The target was the disulfide bond formation protein from Natrialbaceae.

Target sequence: MDGTRRSFLAATAVAGASIGTTGCLGDDESSEPAELPEPPEPPVAGNPDADVTVTVYEDFACDACRQFKFQMLPYLQENYVGPGLIRLEQRDYPLPVDETWSWAVACGARAVYETEGDQAFWEFSAEIYDHFGDYSYDAIETVADDLGFDGGAIREAAQEEEYRDAVEADHAYGDANGVEATPTVFVDDELVEEDLVETIDAAVE

Starting minibinder: QLEGLGGLTDEELEERFREDQEEFREDMRELEEEMEELEDPTPEEEREFAREIGRLYRKMVEVTRFYLRQRRENERRRRLRQ

Structure prediction before any mutation:
């Protein structure tokens, strides 16, 4: 009896917190002597209001990021994201591993988030990795079309790097937080250097 | 940690990084095969698998940091020559 390999798809991400317009940065903050750059709102999975936030910085041309997405994320989805124990965020950090595709794929994925929302982002971000090592604007368009999005618009956003400023803001925010390679994972403000699972468990208890 | 060269050329650095990436993929594949042999892993076995995945990707992150530092150093040297 041969075991067949099954691809595991992340189940649906987050239902739900209806976030109004992107006006959430308009509140009054105290003056601060040294500030991190203000990053864009990230794509989110799990419980957006959870007490524990896990943030992954990613470069789409980085193979360790692809492996994290395919091998670690399903475990996180089943044990933390699906049960609503964490807010999971992804931020862009083009190293870049590839001077074209680190930026272009990040811009395409950001366009998916901006036009189709959180769940669409997570679907696109996983599916585009099937083209790892052989990225093209045609592949970006095809993946977006197959997921039911406007592939032409997503391709154009990638090709023209329409969201370059947002991707650069994430990168600068990562720099300010000490990101030097990808994937880099934070649990709240703690950079995870050893055991991600143990670190999350300690934080959610 | 080998001396004897004034550093890796761009081509040598890319070849080493490619070899490191391939080794990482092989290690990940072996781990995945071990997990598949269990067929119906317990939650504790799944947790151990996740820990081993975590160790492998962090090792590759360290390799990537070394690669990026060397790539930046090579770029800096090129700029200083002009």
């Amino acid at each position: 009896m041969d075991g067949t390999r099954r691809s595991f798809l992340a189940a649906t991400a987050v239902a739900g917190a209806s976030i109004g317009t992107t006006g959430c940065l308009g509140d009054d903050e105290s003056s601060e002597p040294a500030e991190l750059p203000e990053p864009p709102e990230p794509p989110v999975a799990g419980n957006p209001d959870a007490d524990v936030t896990v943030t992954v910085y990613e470069d789409f041309a980085c193979d360790a990021c692809r492996q994290f997405k395919f091998q670690m994320l399903p475990y996180l989805q089943e044990n933390y994201v699906g049960p609503g124990l964490i807010r999971l965020e992804q931020r862009d950090y083009p190293l870049p591993v590839d001077e074209t595709w680190s930026w272009a794929v990040a811009c395409g994925a950001r366009a998916v988030y901006e036009t189709e929302g959180d769940q669409a982002f997570w679907e696109f971000s996983a599916e585009i990795y099937d083209h790892f090592g052989d990225y093209s604007y045609d592949a970006i368009e095809t993946v977006a079309d197959d997921l039911g999005f406007d592939g032409g618009a997503i391709r154009e956003a990638a090709q023209e790097e329409e969201y370059r400023d947002a991707v650069e803001a994430d990168h600068a925010y990562g720099d300010a937080n000490g990101v030097e390679a990808t994937p880099t994972v934070f649990v709240d403000d703690e950079l995870v250097e050893e055991d991600l699972v143990e670190t999350i468990d300690a934080a959610v208890e | 940690q080998l001396e004897g060269l004034g550093g890796l050329t761009d081509e040598e650095l890319e070849e080493r990084f490619r070899e490191d990436q391939e080794e990482f993929r092989e290690d990940m594949r072996e781990l995945e095969e071990e997990m598949e042999e269990l067929e119906d892993p317990t939650p504790e076995e799944e947790r151990e698998f996740a820990r081993e995945i975590g160790r492998l990707y962090r090792k590759m992150v360290e390799v990537t940091r070394f690669y990026l530092r060397q790539r930046r150093e090579n770029e800096r040297r090129r700029r200083l020559r002009q």

All structures and effects described here were computed, and none was measured by experiment.

## Round 1: R25L+F49Q+A50S+R65Y

In mutant R25L+F49Q+A50S+R65Y, predicted target binding was greatly diminished relative to the parent, the best design so far (here the starting one). On the parent's first helix, R25 formed a salt bridge with target D63. On its second, F49 grazed target Q71, A50 lay against Y75, and R65 against E180. The mutant could not be placed reliably on the target, so no single replacement could be blamed.

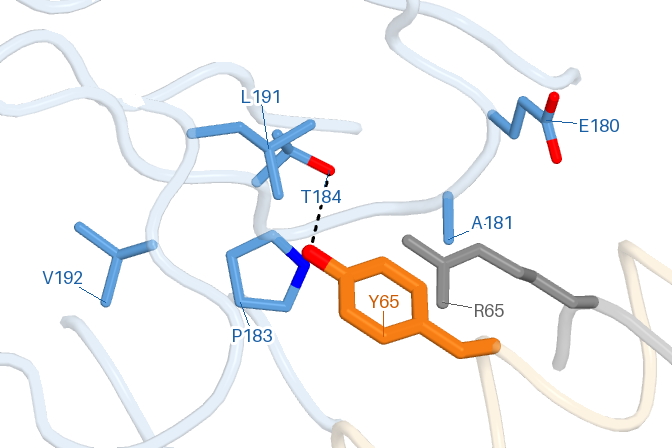
R65Y near target E180, A181 and P183, with the old side chain in gray, the new one in orange and target residues in blue. The close-ups each come from a single predicted structure, whose polar contacts are dashed; the text goes by what most predictions agree on, which may be fewer bonds.

## Round 2: R25K+I53D+Y57P+V61I

The R25K+I53D+Y57P+V61I replacements sharply reduced predicted affinity. The parent's I53 rested against target Q71 and M72, Y57 against F68 and P183, and V61 against P183. Again no reliable binding geometry emerged. A charge beside methionine and a proline within a helix were both plausible liabilities, though neither was tested alone.

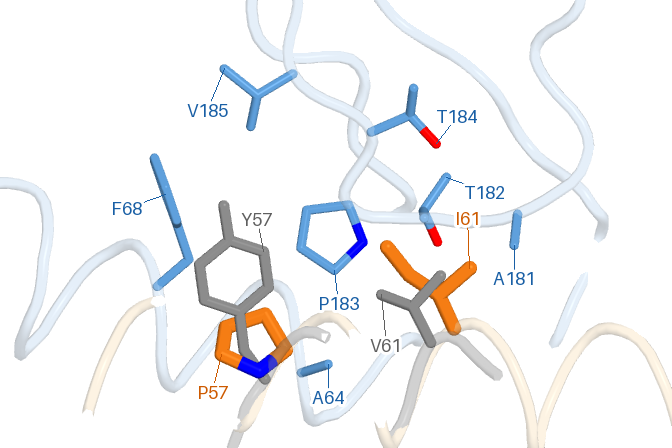
Y57P and V61I near target F68, A181 and P183.

## Round 3: R65A

The R65A variant's predicted binding outperformed the parent's. Arginine had lain against the target's loop residue E180, whereas alanine only brushed E180 and A181. The binder shifted, bringing its V61 against target A181 and its R51 against V197, while its R58 lost contact with E194. A small side chain may have let the helix settle better against the loop. R65A became the new parent.

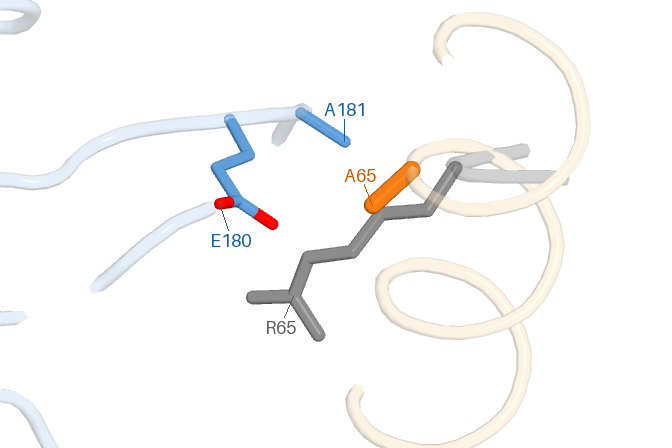
R65A beside target E180 and A181.

## Round 4: Q21E+A50M+I53L+Y57I

The modelled interface after Q21E+A50M+I53L+Y57I was more stable. Binder position 21 made no lasting contact before or after. Where A50 had reached only target Y75, methionine also reached M72 and V197. L53 kept the contacts with target Q71 and M72, and I57 kept F68 and P183 but gave up V185. The binder shifted again, and its F24 gained target D63.

A long, flexible methionine filling a hydrophobic patch offered a plausible explanation, but the credit belonged to the set. All four replacements joined R65A in the parent.

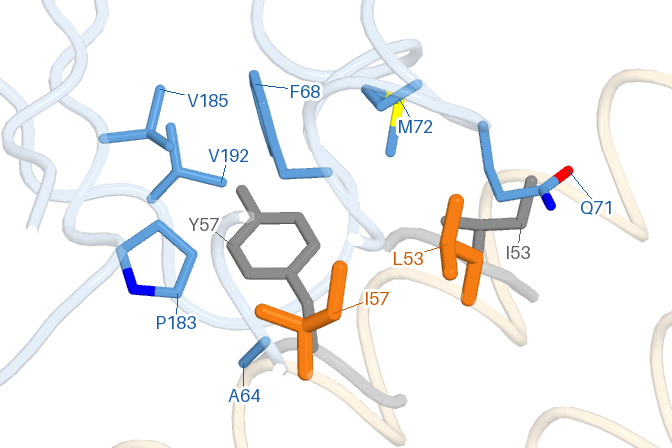
Y57I and I53L near target F68, Q71, M72 and P183.

## Round 5: M60N

In mutant M60N, predicted binding was preserved. Methionine had rested against target A64, which the shorter, polar asparagine scarcely reached. The salt bridge from binder R25 to target D63 also disappeared, suggesting that neither interaction was essential. With no gain, the parent kept M60.

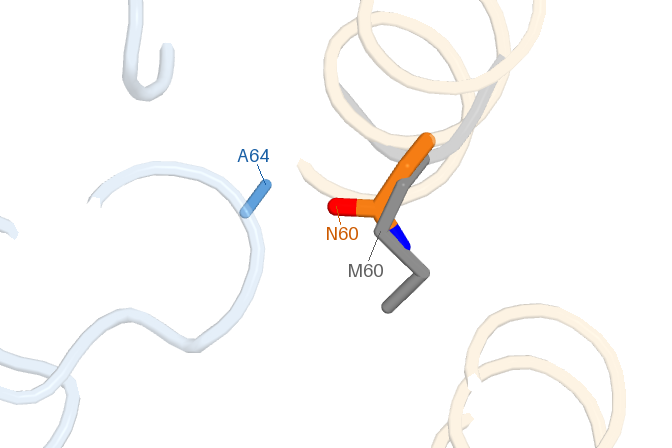
M60N beside target A64.

## Round 6: L13A

The L13A replacement was neutral for predicted affinity. Neither side chain, on the binder's first helix, made steady contact with the target. Elsewhere, binder R51 stopped packing against target D195, and A65 against E180, at no evident cost. The parent stayed unchanged.

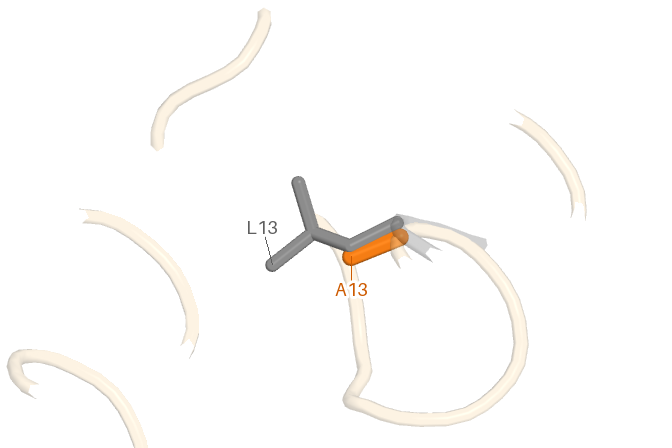
L13A, with no target residue close enough to be drawn.

## Round 7: I57W

The I57W variant's predicted binding fell far short of the parent's. Isoleucine had fitted against target F68 and P183. Tryptophan lost both and only grazed M72, while binder F24 lost target D63. Since tyrosine had reached F68 and P183 earlier, an aromatic ring was not in itself the obstacle. More likely, the broader double ring could not fit this site. I57 was retained.

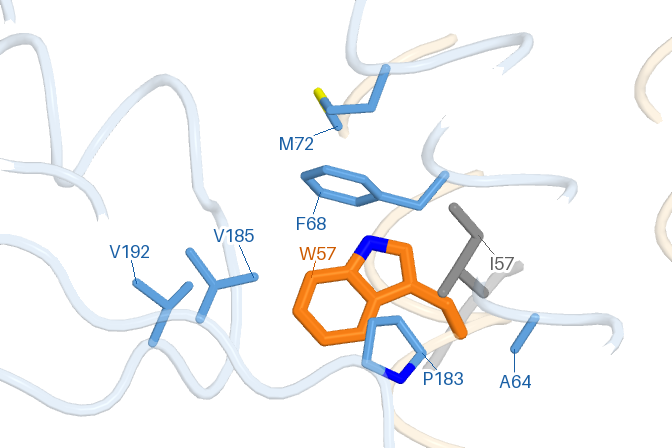
I57W near target F68, M72 and P183.

## Round 8: E32Q

The modelled interface after E32Q was about as stable as before. Glutamate, on the binder's first helix, had hydrogen-bonded to target Q71, whereas glutamine simply lay against it. Neither the charge nor that bond appeared to matter much, and E32 stayed.

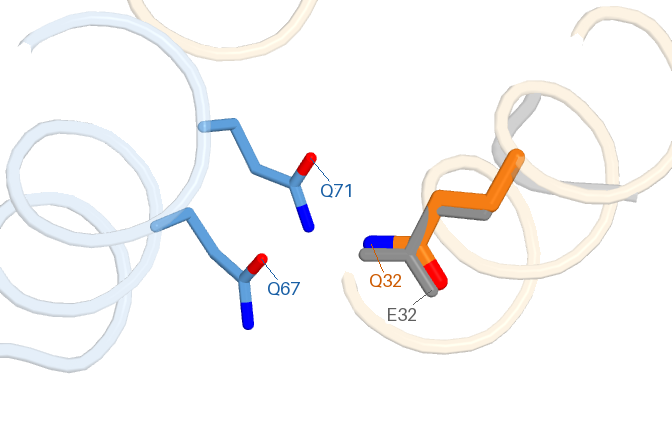
E32Q near target Q67 and Q71.

## Round 9: T64Y

Mutant T64Y left predicted binding essentially unchanged. Threonine had touched target A181. Tyrosine instead reached C62 and L95 and hydrogen-bonded to the backbone of D63. The site evidently had room for a ring, but the new contacts may only have offset the lost one. The parent kept T64.

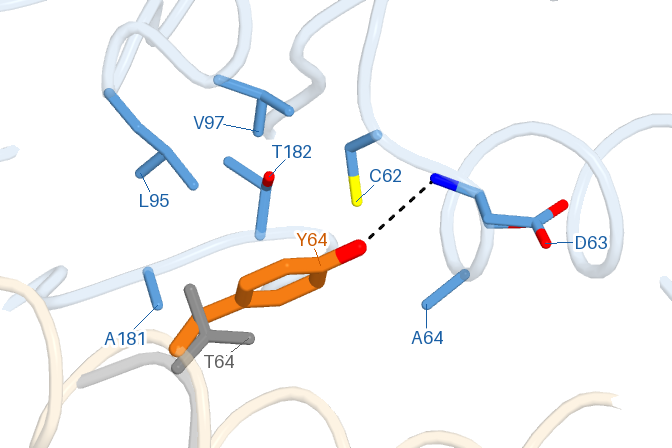
T64Y among target C62, D63, L95 and A181.

## Round 10: R47L+L53N+I57V+L68F

The R47L+L53N+I57V+L68F replacements had little effect on predicted affinity. On the binder's second helix, position 47 traded a salt bridge with target D201 for hydrophobic contact with V197. N53 lost target M72 and scarcely reached Q71, and V57 held P183 but lost F68. Phenylalanine at binder position 68 added target P96 and V97 to the existing L95 contact.

Binder F17 also gained target V97, and M50 exchanged V197 for Q71. Gains toward the ends of the interface may have balanced losses in the middle. None of these replacements was kept.

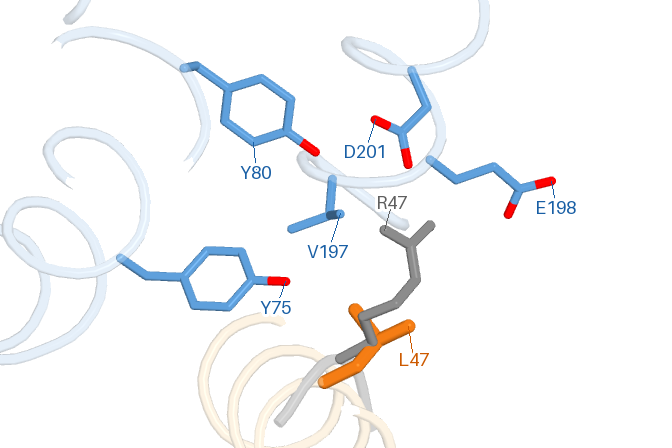
R47L near target Y75, V197 and D201.

## Round 11: T9N

The T9N variant's predicted binding paralleled the parent's. This position lay in a binder loop, where neither polar side chain engaged the target consistently. The parent was retained.

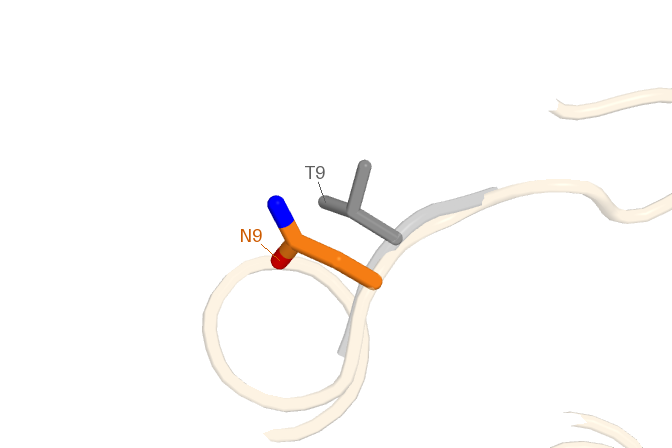
T9N, with no target residue near enough to be shown.

## Round 12: F24P+M50R+V61A+A65G

The modelled interface after F24P+M50R+V61A+A65G was less stable. Binder F24 had covered target D63, A64 and Q67, and proline held none of them. R50 kept target M72 and Y75 but lost V197. A61 touched T182 in place of A181 and P183, and G65 only skimmed E180. Binder T64 also lost target A181.

New contacts from binder I57 to target A64 and Q67, and from M60 to D63, did not compensate. Lost hydrophobic packing could have contributed, as could the poor helix-forming tendencies of proline and glycine. The set was discarded.

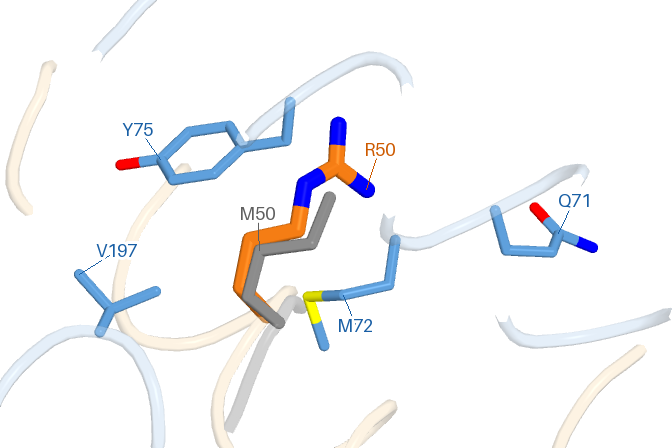
M50R near target M72, Y75 and V197.

## Round 13: E32D+F49W+L53Y+R69V

In mutant E32D+F49W+L53Y+R69V, predicted binding was maintained. Binder D32 preserved the hydrogen bond to target Q71, while W49 lost phenylalanine's contact with that residue. Y53 kept leucine's contacts with Q71 and M72 and added a hydrogen bond to Q71. V69 gave up arginine's salt bridge with target E180.

Elsewhere, binder I57 gained target Q67 and M72, and R71 hydrogen-bonded to the backbone of target P96. Losses and gains seemed to cancel, and the parent stood.

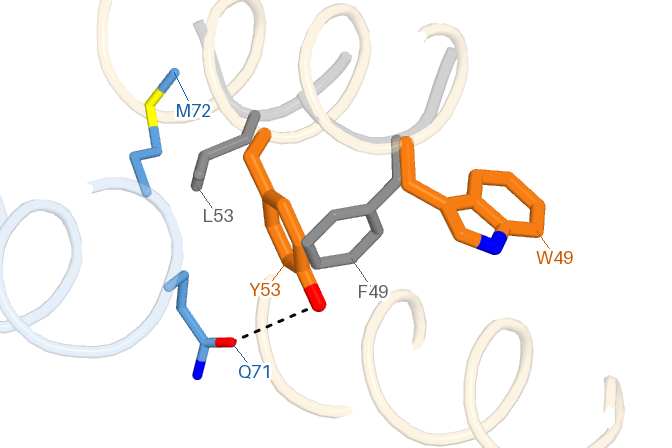
L53Y and F49W near target Q71 and M72.

## Round 14: E32N

The E32N replacement left predicted affinity about the same. Asparagine, though shorter and uncharged, hydrogen-bonded to target Q71 as glutamate had. Together with the glutamine and aspartate variants, this suggested a position tolerant of various polar side chains. E32 remained.

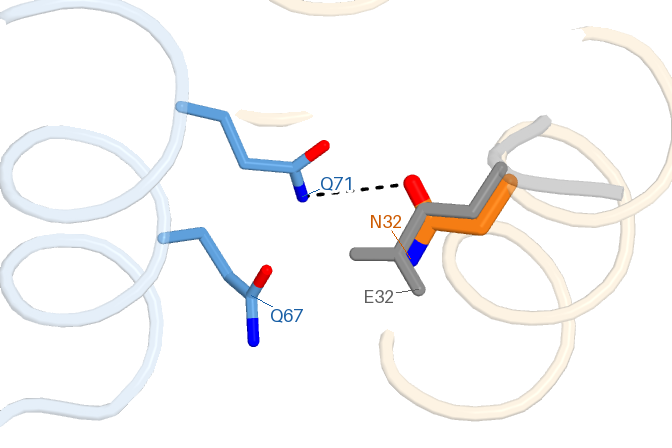
E32N near target Q67 and Q71.

## Round 15: R25Y+V61I+L68F+R69P

The R25Y+V61I+L68F+R69P variant's predicted binding greatly underperformed the parent's. Binder Y25 replaced the salt bridge to target D63 with a hydrogen bond and packing. I61 kept target P183 but lost A181, and F68 added target V97 to L95. P69 lost the salt bridge to target E180, and binder A65 lost its contact there too.

L68F and the loss of either salt bridge had been tolerated in other variants. Suspicion therefore fell on proline distorting the helix, or on added bulk at positions 25 or 61, but this round could not separate them. The parent was kept.

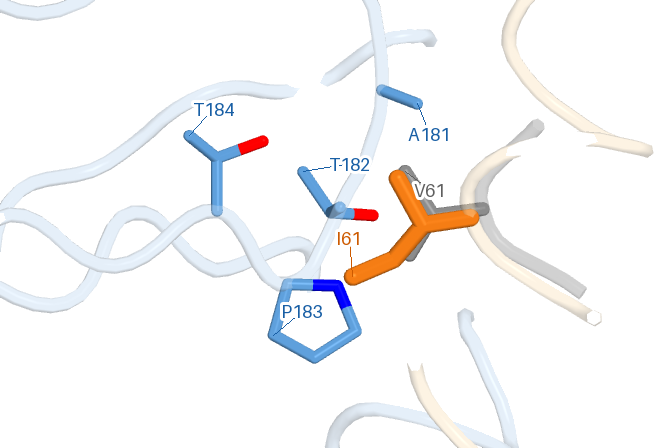
V61I beside target A181, T182 and P183.

## What the target wants

The best design came from round 4 and carried Q21E+A50M+I53L+Y57I+R65A. Its interface was modelled with confidence, and its predicted binding far exceeded that of the starting design.

Final sequence: QLEGLGGLTDEELEERFREDEEEFREDMRELEEEMEELEDPTPEEEREFMRELGRLIRKMVEVTAFYLRQRRENERRRRLRQ

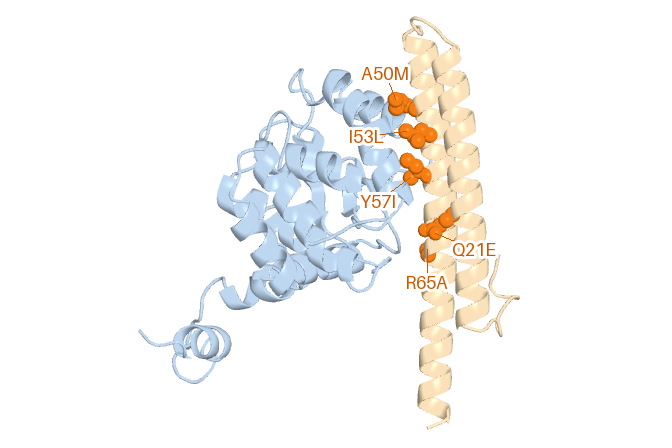
The final complex, with the target in pale blue, the binder in pale orange and side chains that differ from the start as orange spheres.

The predictions favored a hydrophobic face along the binder's second helix: M50 against target M72, Y75 and V197; L53 against Q71 and M72; I57 against F68 and P183; and V61 against A181 and P183. On the first helix, F24 covered target D63, A64 and Q67. Support for these choices came mostly from combined replacements, and position 53 also accepted asparagine or tyrosine in combination.

The clearest single-replacement preferences were alanine over arginine at binder position 65, beside target E180, and isoleucine over tryptophan at 57. Positions 32, 60 and 64 were more permissive, and the replacements at 9 and 13 made no appreciable difference.

Binder arginines 25, 47, 51, 58 and 69 paired with target D63, D195's neighbor D201, D195, E193 and E180, respectively. The bridges from 25, 47 and 69 could each be lost without a net predicted penalty. The predictions argued against tryptophan at 57 and, less directly, against proline in either helix. Replacing R25 or V61 also called for caution, since every combination that did so fared worse.